# Designing a nanobody against an actinomycete ATPase

This site on an ATPase from Actinomycetes mixes two kinds of chemistry. Small hydrophobic side chains, which favor burial, lie among aspartates, histidines and arginines, which are costly to pull away from water. A nanobody has to cover the first group while offering polar partners to the second. All structures and effects described here are model predictions, untested by experiment.

Target sequence: MAHIAVIGERARVEGWALGGALAVPADDPDEVRAAWHALDDDVSVVVLTPAAARCLEEERERHPDAVLIVVTPP

Starting nanobody sequence: EVKLVESGGGLVQPGGSLRLSCAASGFAFSSYAMGWYRQTPGKQRDLVADISSRKFTYYGDSVKGRFTISRDNTKNTVYLQMNSLKPEDTAVYYCAALRFSKSYTKYWGQGTQVTVSS

Folding the sequences together gives this model.
């Protein structure tokens, strides 16, 4: 089964957990990057808030092609 | 039982070098991202460097070019080579292991003190 992970500030990611996604509240850039680097190969979709996506600009380009990345609207 | 044991901290003069080691046991080391964080009193822990299970690395801006993180999966050990040390690098350094799969797992070491002063 494909896993969906959500990374972003707490207030924005908690609703995704109610929908069954694996939500990691990460309120500062270092927590966002740590969660990104900790992603296991069994995560197939990563949903990022706009703030999390900005923190990960360089890291997203280095990530394997097997992960679909979706950035939420503001 | 999960254990992360840091070593290699100490007192060093500015411009000097130290090599930190973190020996891990009790979990599937090669599947975890490993990292080094540091903390000064009254502040939250800051990410210094980390290395993913696939050996992708990240460095904080203040240490980039001076510090190198590496891992040896045969020894279940992560290293931080710290060169050109500055007084601003003084902190307690913590090893961490993180994995994000069905859950987000974090383990922390006890910390090792690094002091850079003349």
């Amino acid at each position: 089964m494909a896993h969906i992970a959500v990374i972003g500030e707490r207030a924005r990611v908690e609703g995704w957990a109610l929908g069954g996604a694996l939500a990691v509240p990460a309120d500062d850039p270092d927590e966002v990057r740590a969660a990104w680097h900790a992603l296991d190969d069994d995560v197939s979709v990563v949903v990022l808030t706009p703030a999390a996506a900005r923190c990960l600009e360089e890291e997203r380009e280095r990530h394997p092609d097997a992960v679909l990345i979706v950035v939420t609207p503001p | 039982e999960v254990k992360l044991v840091e070593s290699g901290g100490g007192l060093v003069q500015p411009g000097g070098s130290l090599r930190l080691s973190c020996a891990a046991s009790g979990f599937a080391f090669s599947s975890y991202a490993m990292g080094w964080y540091r903390q000064t009193p009254g502040k939250q822990r800051d990410l210094v460097a980390d290395i993913s299970s696939r050996k992708f690395t990240y460095y904080g801006d203040s240490v980039k070019g001076r510090f190198t993180i590496s891992r040896d999966n045969t020894k279940n050990t992560v290293y931080l080579q710290m060169n050109s040390l500055k007084p601003e690098d003084t902190a307690v350094y913590y090893c961490a292991a993180l994995r994000f799969s069905k859950s987000y797992t974090k383990y922390w070491g006890q910390g090792t003190q690094v002091t850079v002063s003349s």

At the start, the binder's third binding loop, CDR3, lays Phe100 on a hydrophobic patch and pairs Arg99 with target Asp40. From CDR2, Asp50 and Tyr58 engage target His37 and Arg33. Each round mutates the parent sequence, meaning the best nanobody so far.

Round 1. Tyr58 to Glu is predicted to bind more weakly. The parent's tyrosine rests against target Arg33 and hydrogen bonds to it. Glutamate could in principle pair with that arginine, but the mutant cannot be placed reliably, which suggests that a complementary charge does not replace the ring's broad surface. Tyr58 stays.

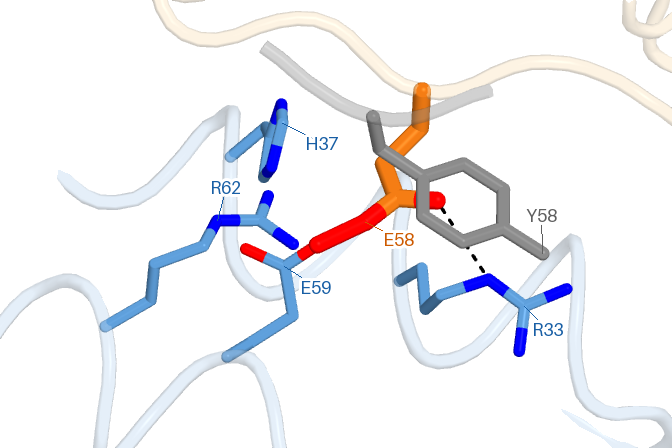
Tyr58 to Glu, with the old side chain gray, the new one orange, and target Arg33, His37, Glu59 and Arg62 blue. Only one of the repeated predictions is pictured each time, with dashes for its possible hydrogen bonds; the text follows the consensus of the predictions, so the two can differ.

Round 2. Thr57 to Gln, in CDR2, leaves predicted binding about the same. Threonine grazes target His37, while the longer glutamine grazes target Arg62. One marginal contact replaces another, and the mutation is not kept.

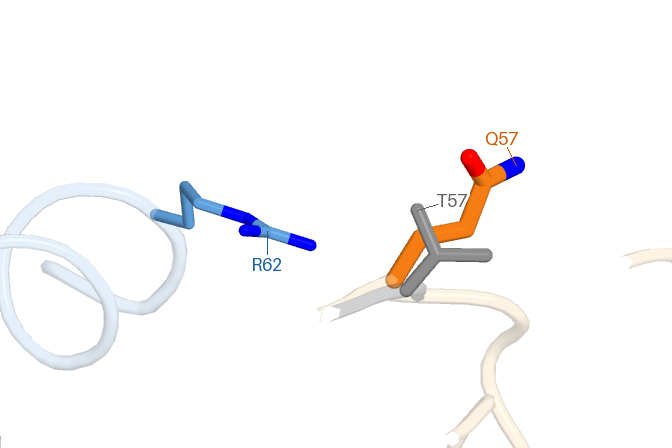
Thr57 to Gln beside target Arg62.

Round 3. Ser31 to Phe, in CDR1, makes no appreciable difference to predicted binding. Serine just reaches target Asp40, and phenylalanine finds no lasting partner. A hydrophobic ring presumably earns little without a surface to cover, so the parent sequence stands.

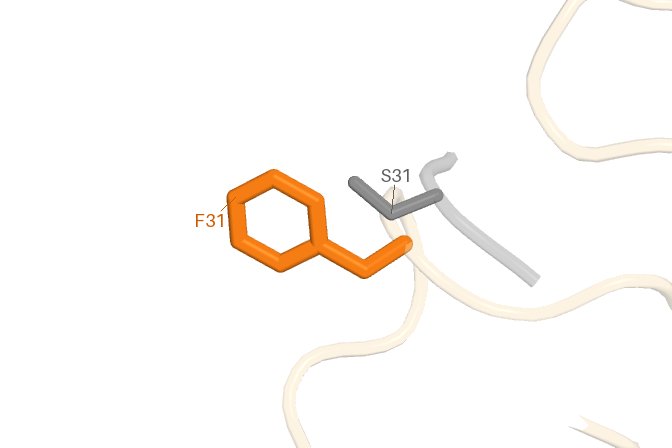
Ser31 to Phe, with no target residue near enough to draw.

Round 4. Phe100 to Met with Ser101 to Tyr is predicted to bind more weakly. Phe100 contacts target Ala5, Ile7, Leu22, Val24, Ala35, Ala38 and Leu39, while Ser101 sits against target Asp40. The mutant's position is uncertain. Flexible methionine or bulky tyrosine might unsettle CDR3, but their effects cannot be separated, and both are dropped.

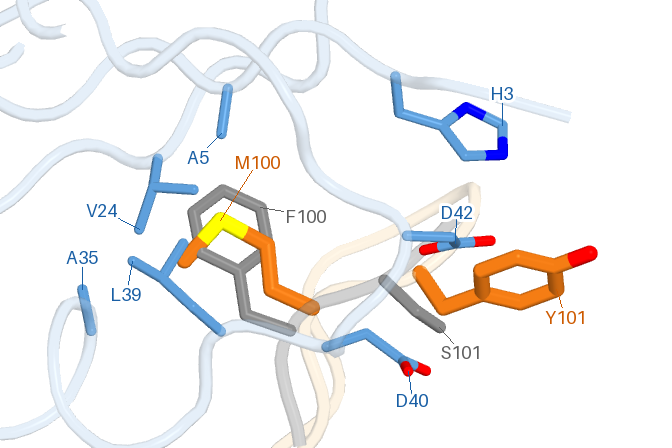
Phe100 to Met and Ser101 to Tyr near target Val24, Ala35, Leu39 and Asp40.

Round 5. With Leu98 to Phe, in CDR3, the nanobody is predicted to bind more weakly. Leucine only skims Ala34 and Ala38 on a target helix. No dependable arrangement emerges for the mutant, so crowding by the rigid ring is only a possibility. Leucine remains.

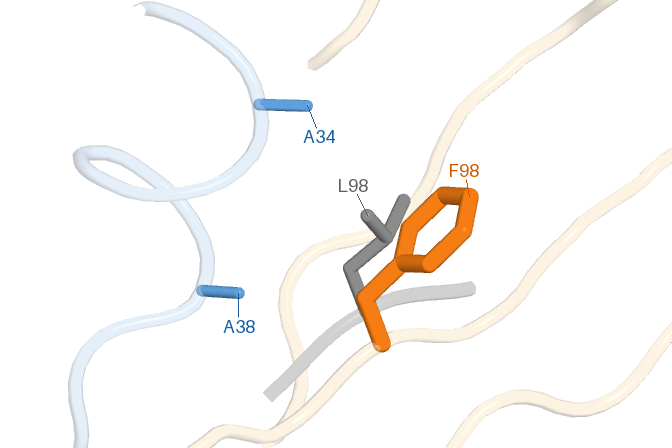
Leu98 to Phe beside target Ala34 and Ala38.

Round 6. Tyr58 to Trp is predicted to bind more tightly. Tryptophan gives up the hydrogen bond to target Arg33 but still lies against it, extends over target His37 and Glu59, and hydrogen bonds to Glu59. The larger ring, with its NH donor, appears to outweigh both that loss and the lost contact between binder Ser52 and target His37. This becomes the parent sequence.

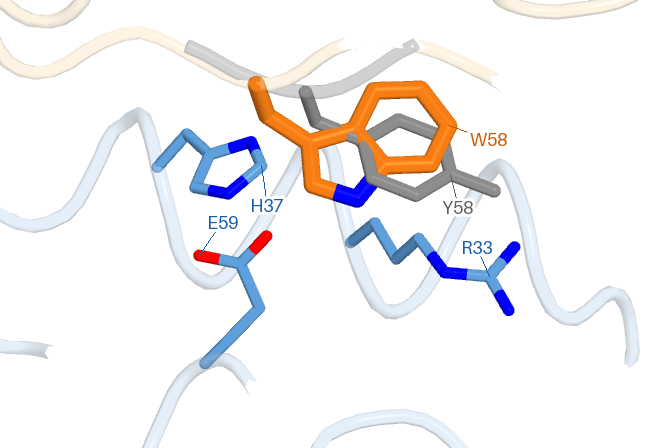
Tyr58 to Trp among target Arg33, His37 and Glu59.

Round 7. Combining Trp58 to Leu with Ser101 to Thr gives a design predicted to bind much more weakly. Its contacts are unresolved, but leucine cannot reproduce tryptophan's flat face or its hydrogen bond to target Glu59. Threonine's extra methyl near target Asp40 may also contribute. Neither is retained.

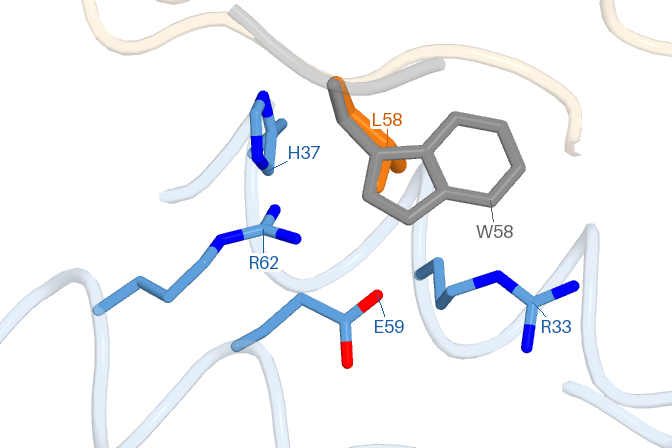
Trp58 to Leu with target Arg33, His37, Glu59 and Arg62.

Round 8. Tyr104 to Val, in CDR3, is predicted to bind more weakly. Tyrosine covers target Val24 and Ala35, spanning a strand and a helix. Valine is hydrophobic but may be too short to do the same, although the mutant's geometry is too uncertain to confirm this. Tyr104 stays.

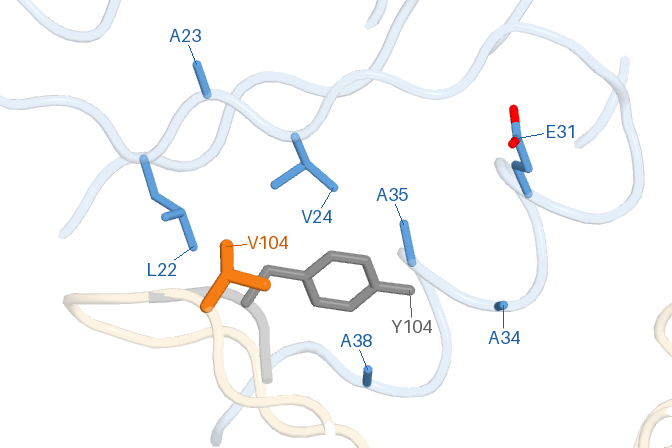
Tyr104 to Val near target Leu22, Val24, Ala34 and Ala35.

Round 9. A variant carrying Asp50 to Gln and Leu98 to Ile is predicted to bind far more weakly. Asp50 sits against target His37 and hydrogen bonds to it, whereas Leu98 only brushes the same helix. Losing the carboxylate is a plausible cause, but without a trustworthy structure or separate mutants, isoleucine's branching cannot be excluded. Both are discarded.

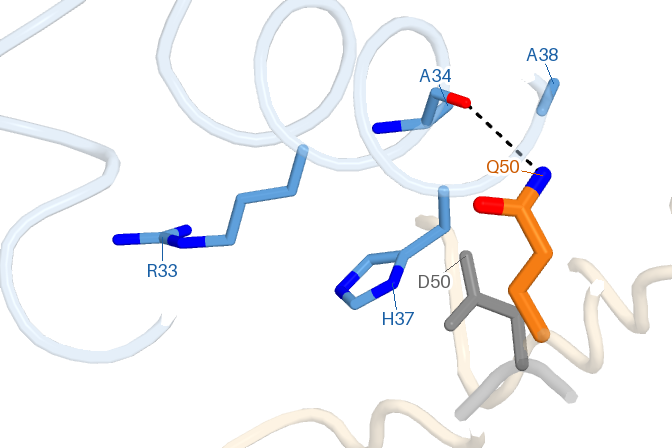
Asp50 to Gln with target Arg33, Ala34, His37 and Ala38.

Round 10. Phe56 to Leu plus Arg99 to Asn is predicted to bind much more weakly. In the parent sequence, Phe56 of CDR2 leans on target His63 and Arg99 forms a salt bridge with target Asp40. The new contacts are unclear, but leucine offers less surface and neutral asparagine cannot form an ion pair. Either loss could matter, and neither mutation is kept.

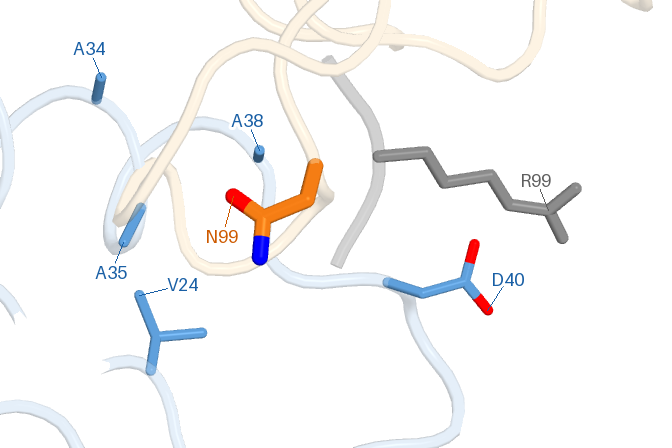
Arg99 to Asn, overlaid on the earlier design's pose, near target Ala35, Ala38 and Asp40.

Round 11. With Asp50 to Tyr and Phe100 to Trp, the nanobody is predicted to bind far more weakly. Both mutations enlarge side chains already in close contact, one at target His37 and the other on the hydrophobic patch. Overcrowding is a reasonable guess, though no convincing bound arrangement is found. The parent sequence stands.

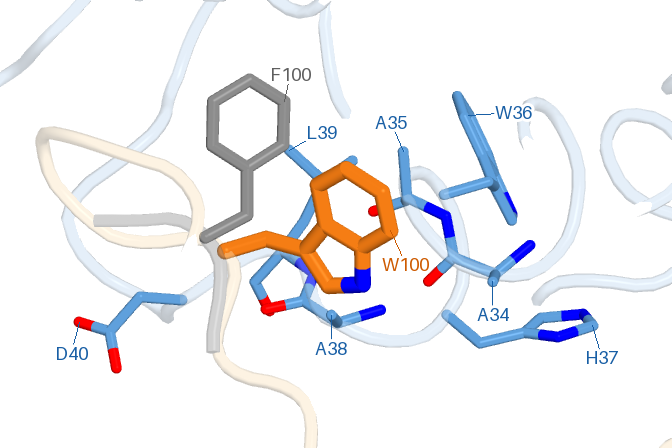
Phe100 to Trp, overlaid on the earlier design's pose, near target Ala35, Ala38, Leu39 and Asp40.

Round 12. Arg54 to His together with Ser101 to Arg is predicted to bind much more weakly. Arg54, in CDR2, forms salt bridges with target Asp41 and Asp65, which a shorter, mostly neutral histidine would struggle to maintain. Arginine at 101 suits target Asp40 in charge but may not fit where serine does. The mutant's placement is too doubtful to decide, and both are dropped.

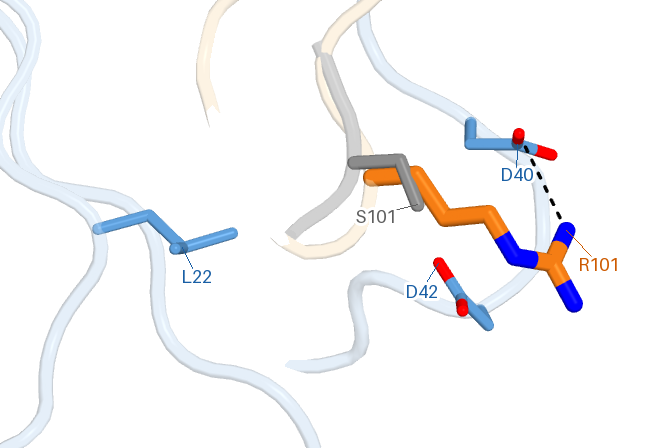
Ser101 to Arg with target Leu22, Asp40 and Asp42.

Round 13. Phe100 to Val with Lys102 to Arg is predicted to bind much more tightly. Valine retains contact with target Ala35, Ala38 and Leu39, and the backbone hydrogen bonds to Ala38 and Asp40 survive. It no longer reaches target Ala5, Ile7, Leu22 or Val24, and binder Tyr104 loses target Ala35. Meanwhile, Arg102 settles against target His3, where Lys102 only grazed target Leu22. A compact valine may seat the loop better, or arginine's flat guanidinium may suit the histidine, but the contacts do not explain so large a gain. Both mutations enter the parent sequence.

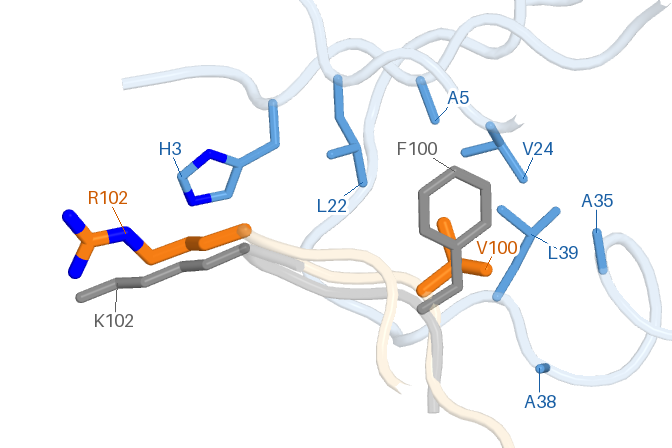
Phe100 to Val and Lys102 to Arg near target His3, Leu22, Ala35, Ala38 and Leu39.

Round 14. Ala28 to Thr and Ser103 to Glu leave predicted binding essentially unchanged. Position 28, in CDR1, has no persistent target partner with either side chain, and position 103, in CDR3, stays at the fringe of target Leu22. Neither mutation is carried forward.

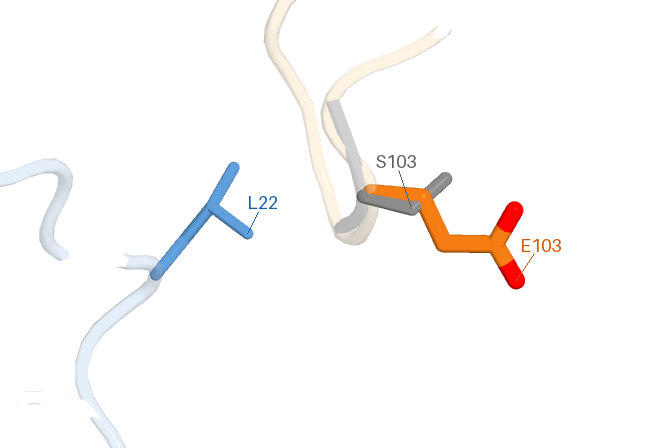
Ser103 to Glu beside target Leu22.

Round 15. The pair Leu98 to Lys and Ser103 to Ile is predicted to bind more weakly. Position 98 rests on target Ala34 before and after, position 103 still skims target Leu22, and binder Trp58 even gains packing against target Glu59. These contacts do not account for the decline, although placing a charge against alanine may be costly. The pair is set aside.

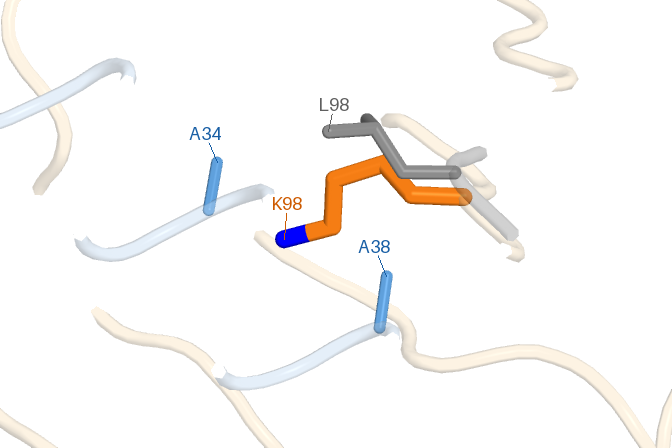
Leu98 to Lys beside target Ala34 and Ala38.

Round 16. After Arg102 to Trp and Tyr104 to Leu, the design is predicted to bind more weakly. The positions keep their respective partners, target His3 and Val24, and binder Leu98 gains target Ala38. The cause may therefore lie in side-chain character, such as the lost positive charge or tyrosine ring. The parent sequence is retained.

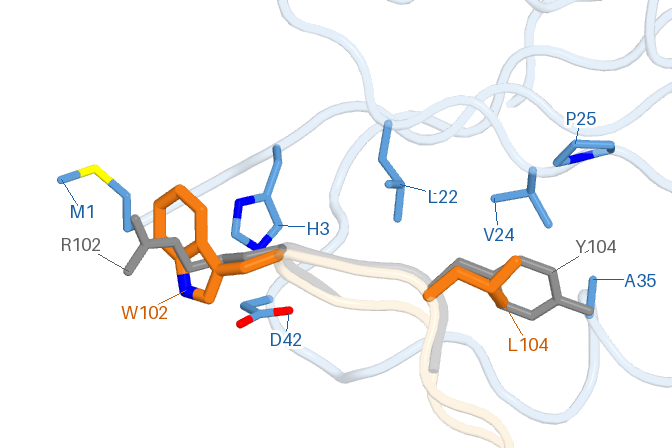
Arg102 to Trp and Tyr104 to Leu near target His3, Leu22, Val24 and Asp42.

Round 17. Arg54 to Lys with Ser103 to Glu is predicted to bind about as tightly as the parent sequence. Lysine preserves the salt bridge to target Asp41, suggesting that either cation serves, and position 103 again only brushes target Leu22. Neither is adopted.

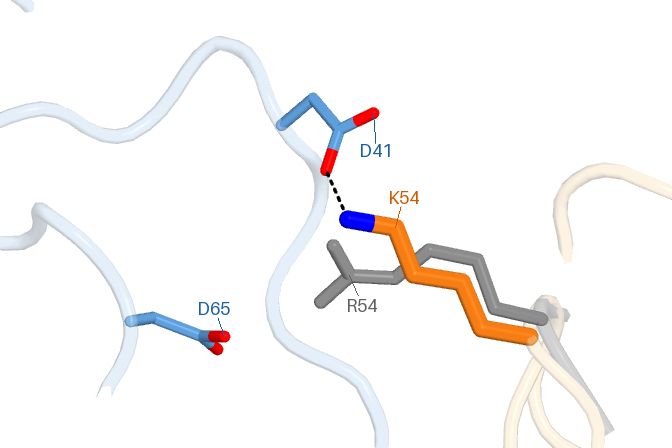
Arg54 to Lys with target Asp41 and Asp65.

The best design comes from round 13 and carries Tyr58 to Trp, Phe100 to Val and Lys102 to Arg. It is predicted to bind much more tightly than the starting nanobody, with moderate confidence in the modelled interface.

Final sequence: EVKLVESGGGLVQPGGSLRLSCAASGFAFSSYAMGWYRQTPGKQRDLVADISSRKFTWYGDSVKGRFTISRDNTKNTVYLQMNSLKPEDTAVYYCAALRVSRSYTKYWGQGTQVTVSS

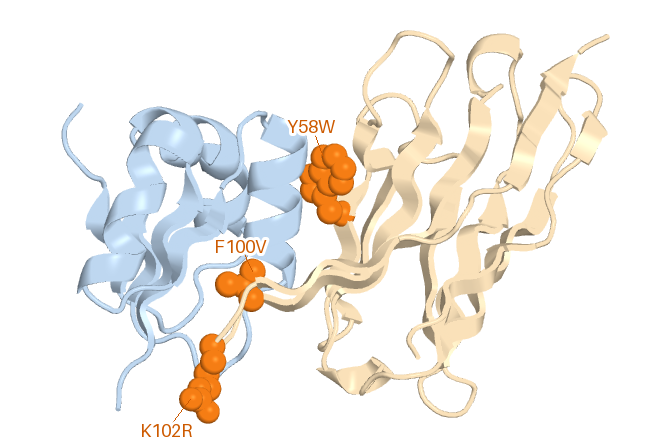
The final complex, with the target pale blue, the binder pale orange, and side chains that differ from the start as orange spheres.

In CDR2, the predictions favor tryptophan at 58, covering target Arg33 and His37 and hydrogen bonding to Glu59. In CDR3, they favor compact Val100 paired with Arg102, with the loop's backbone bonded to target Ala38 and Asp40. Leucine at 98 and tyrosine at 104 cover the nearby nonpolar surface.

With less certainty, because they change only in pairs, the predictions also favor binder Asp50 against target His37, Phe56 against target His63, a cation at 54 for target Asp41, and Arg99 and a small Ser101 beside target Asp40. They disfavor removing the ring at 58 or 104, putting a ring at 98, and the tested combinations that add bulk at 50 or 101. Mutations at peripheral positions 28, 31, 57 and 103 bring no predicted gain.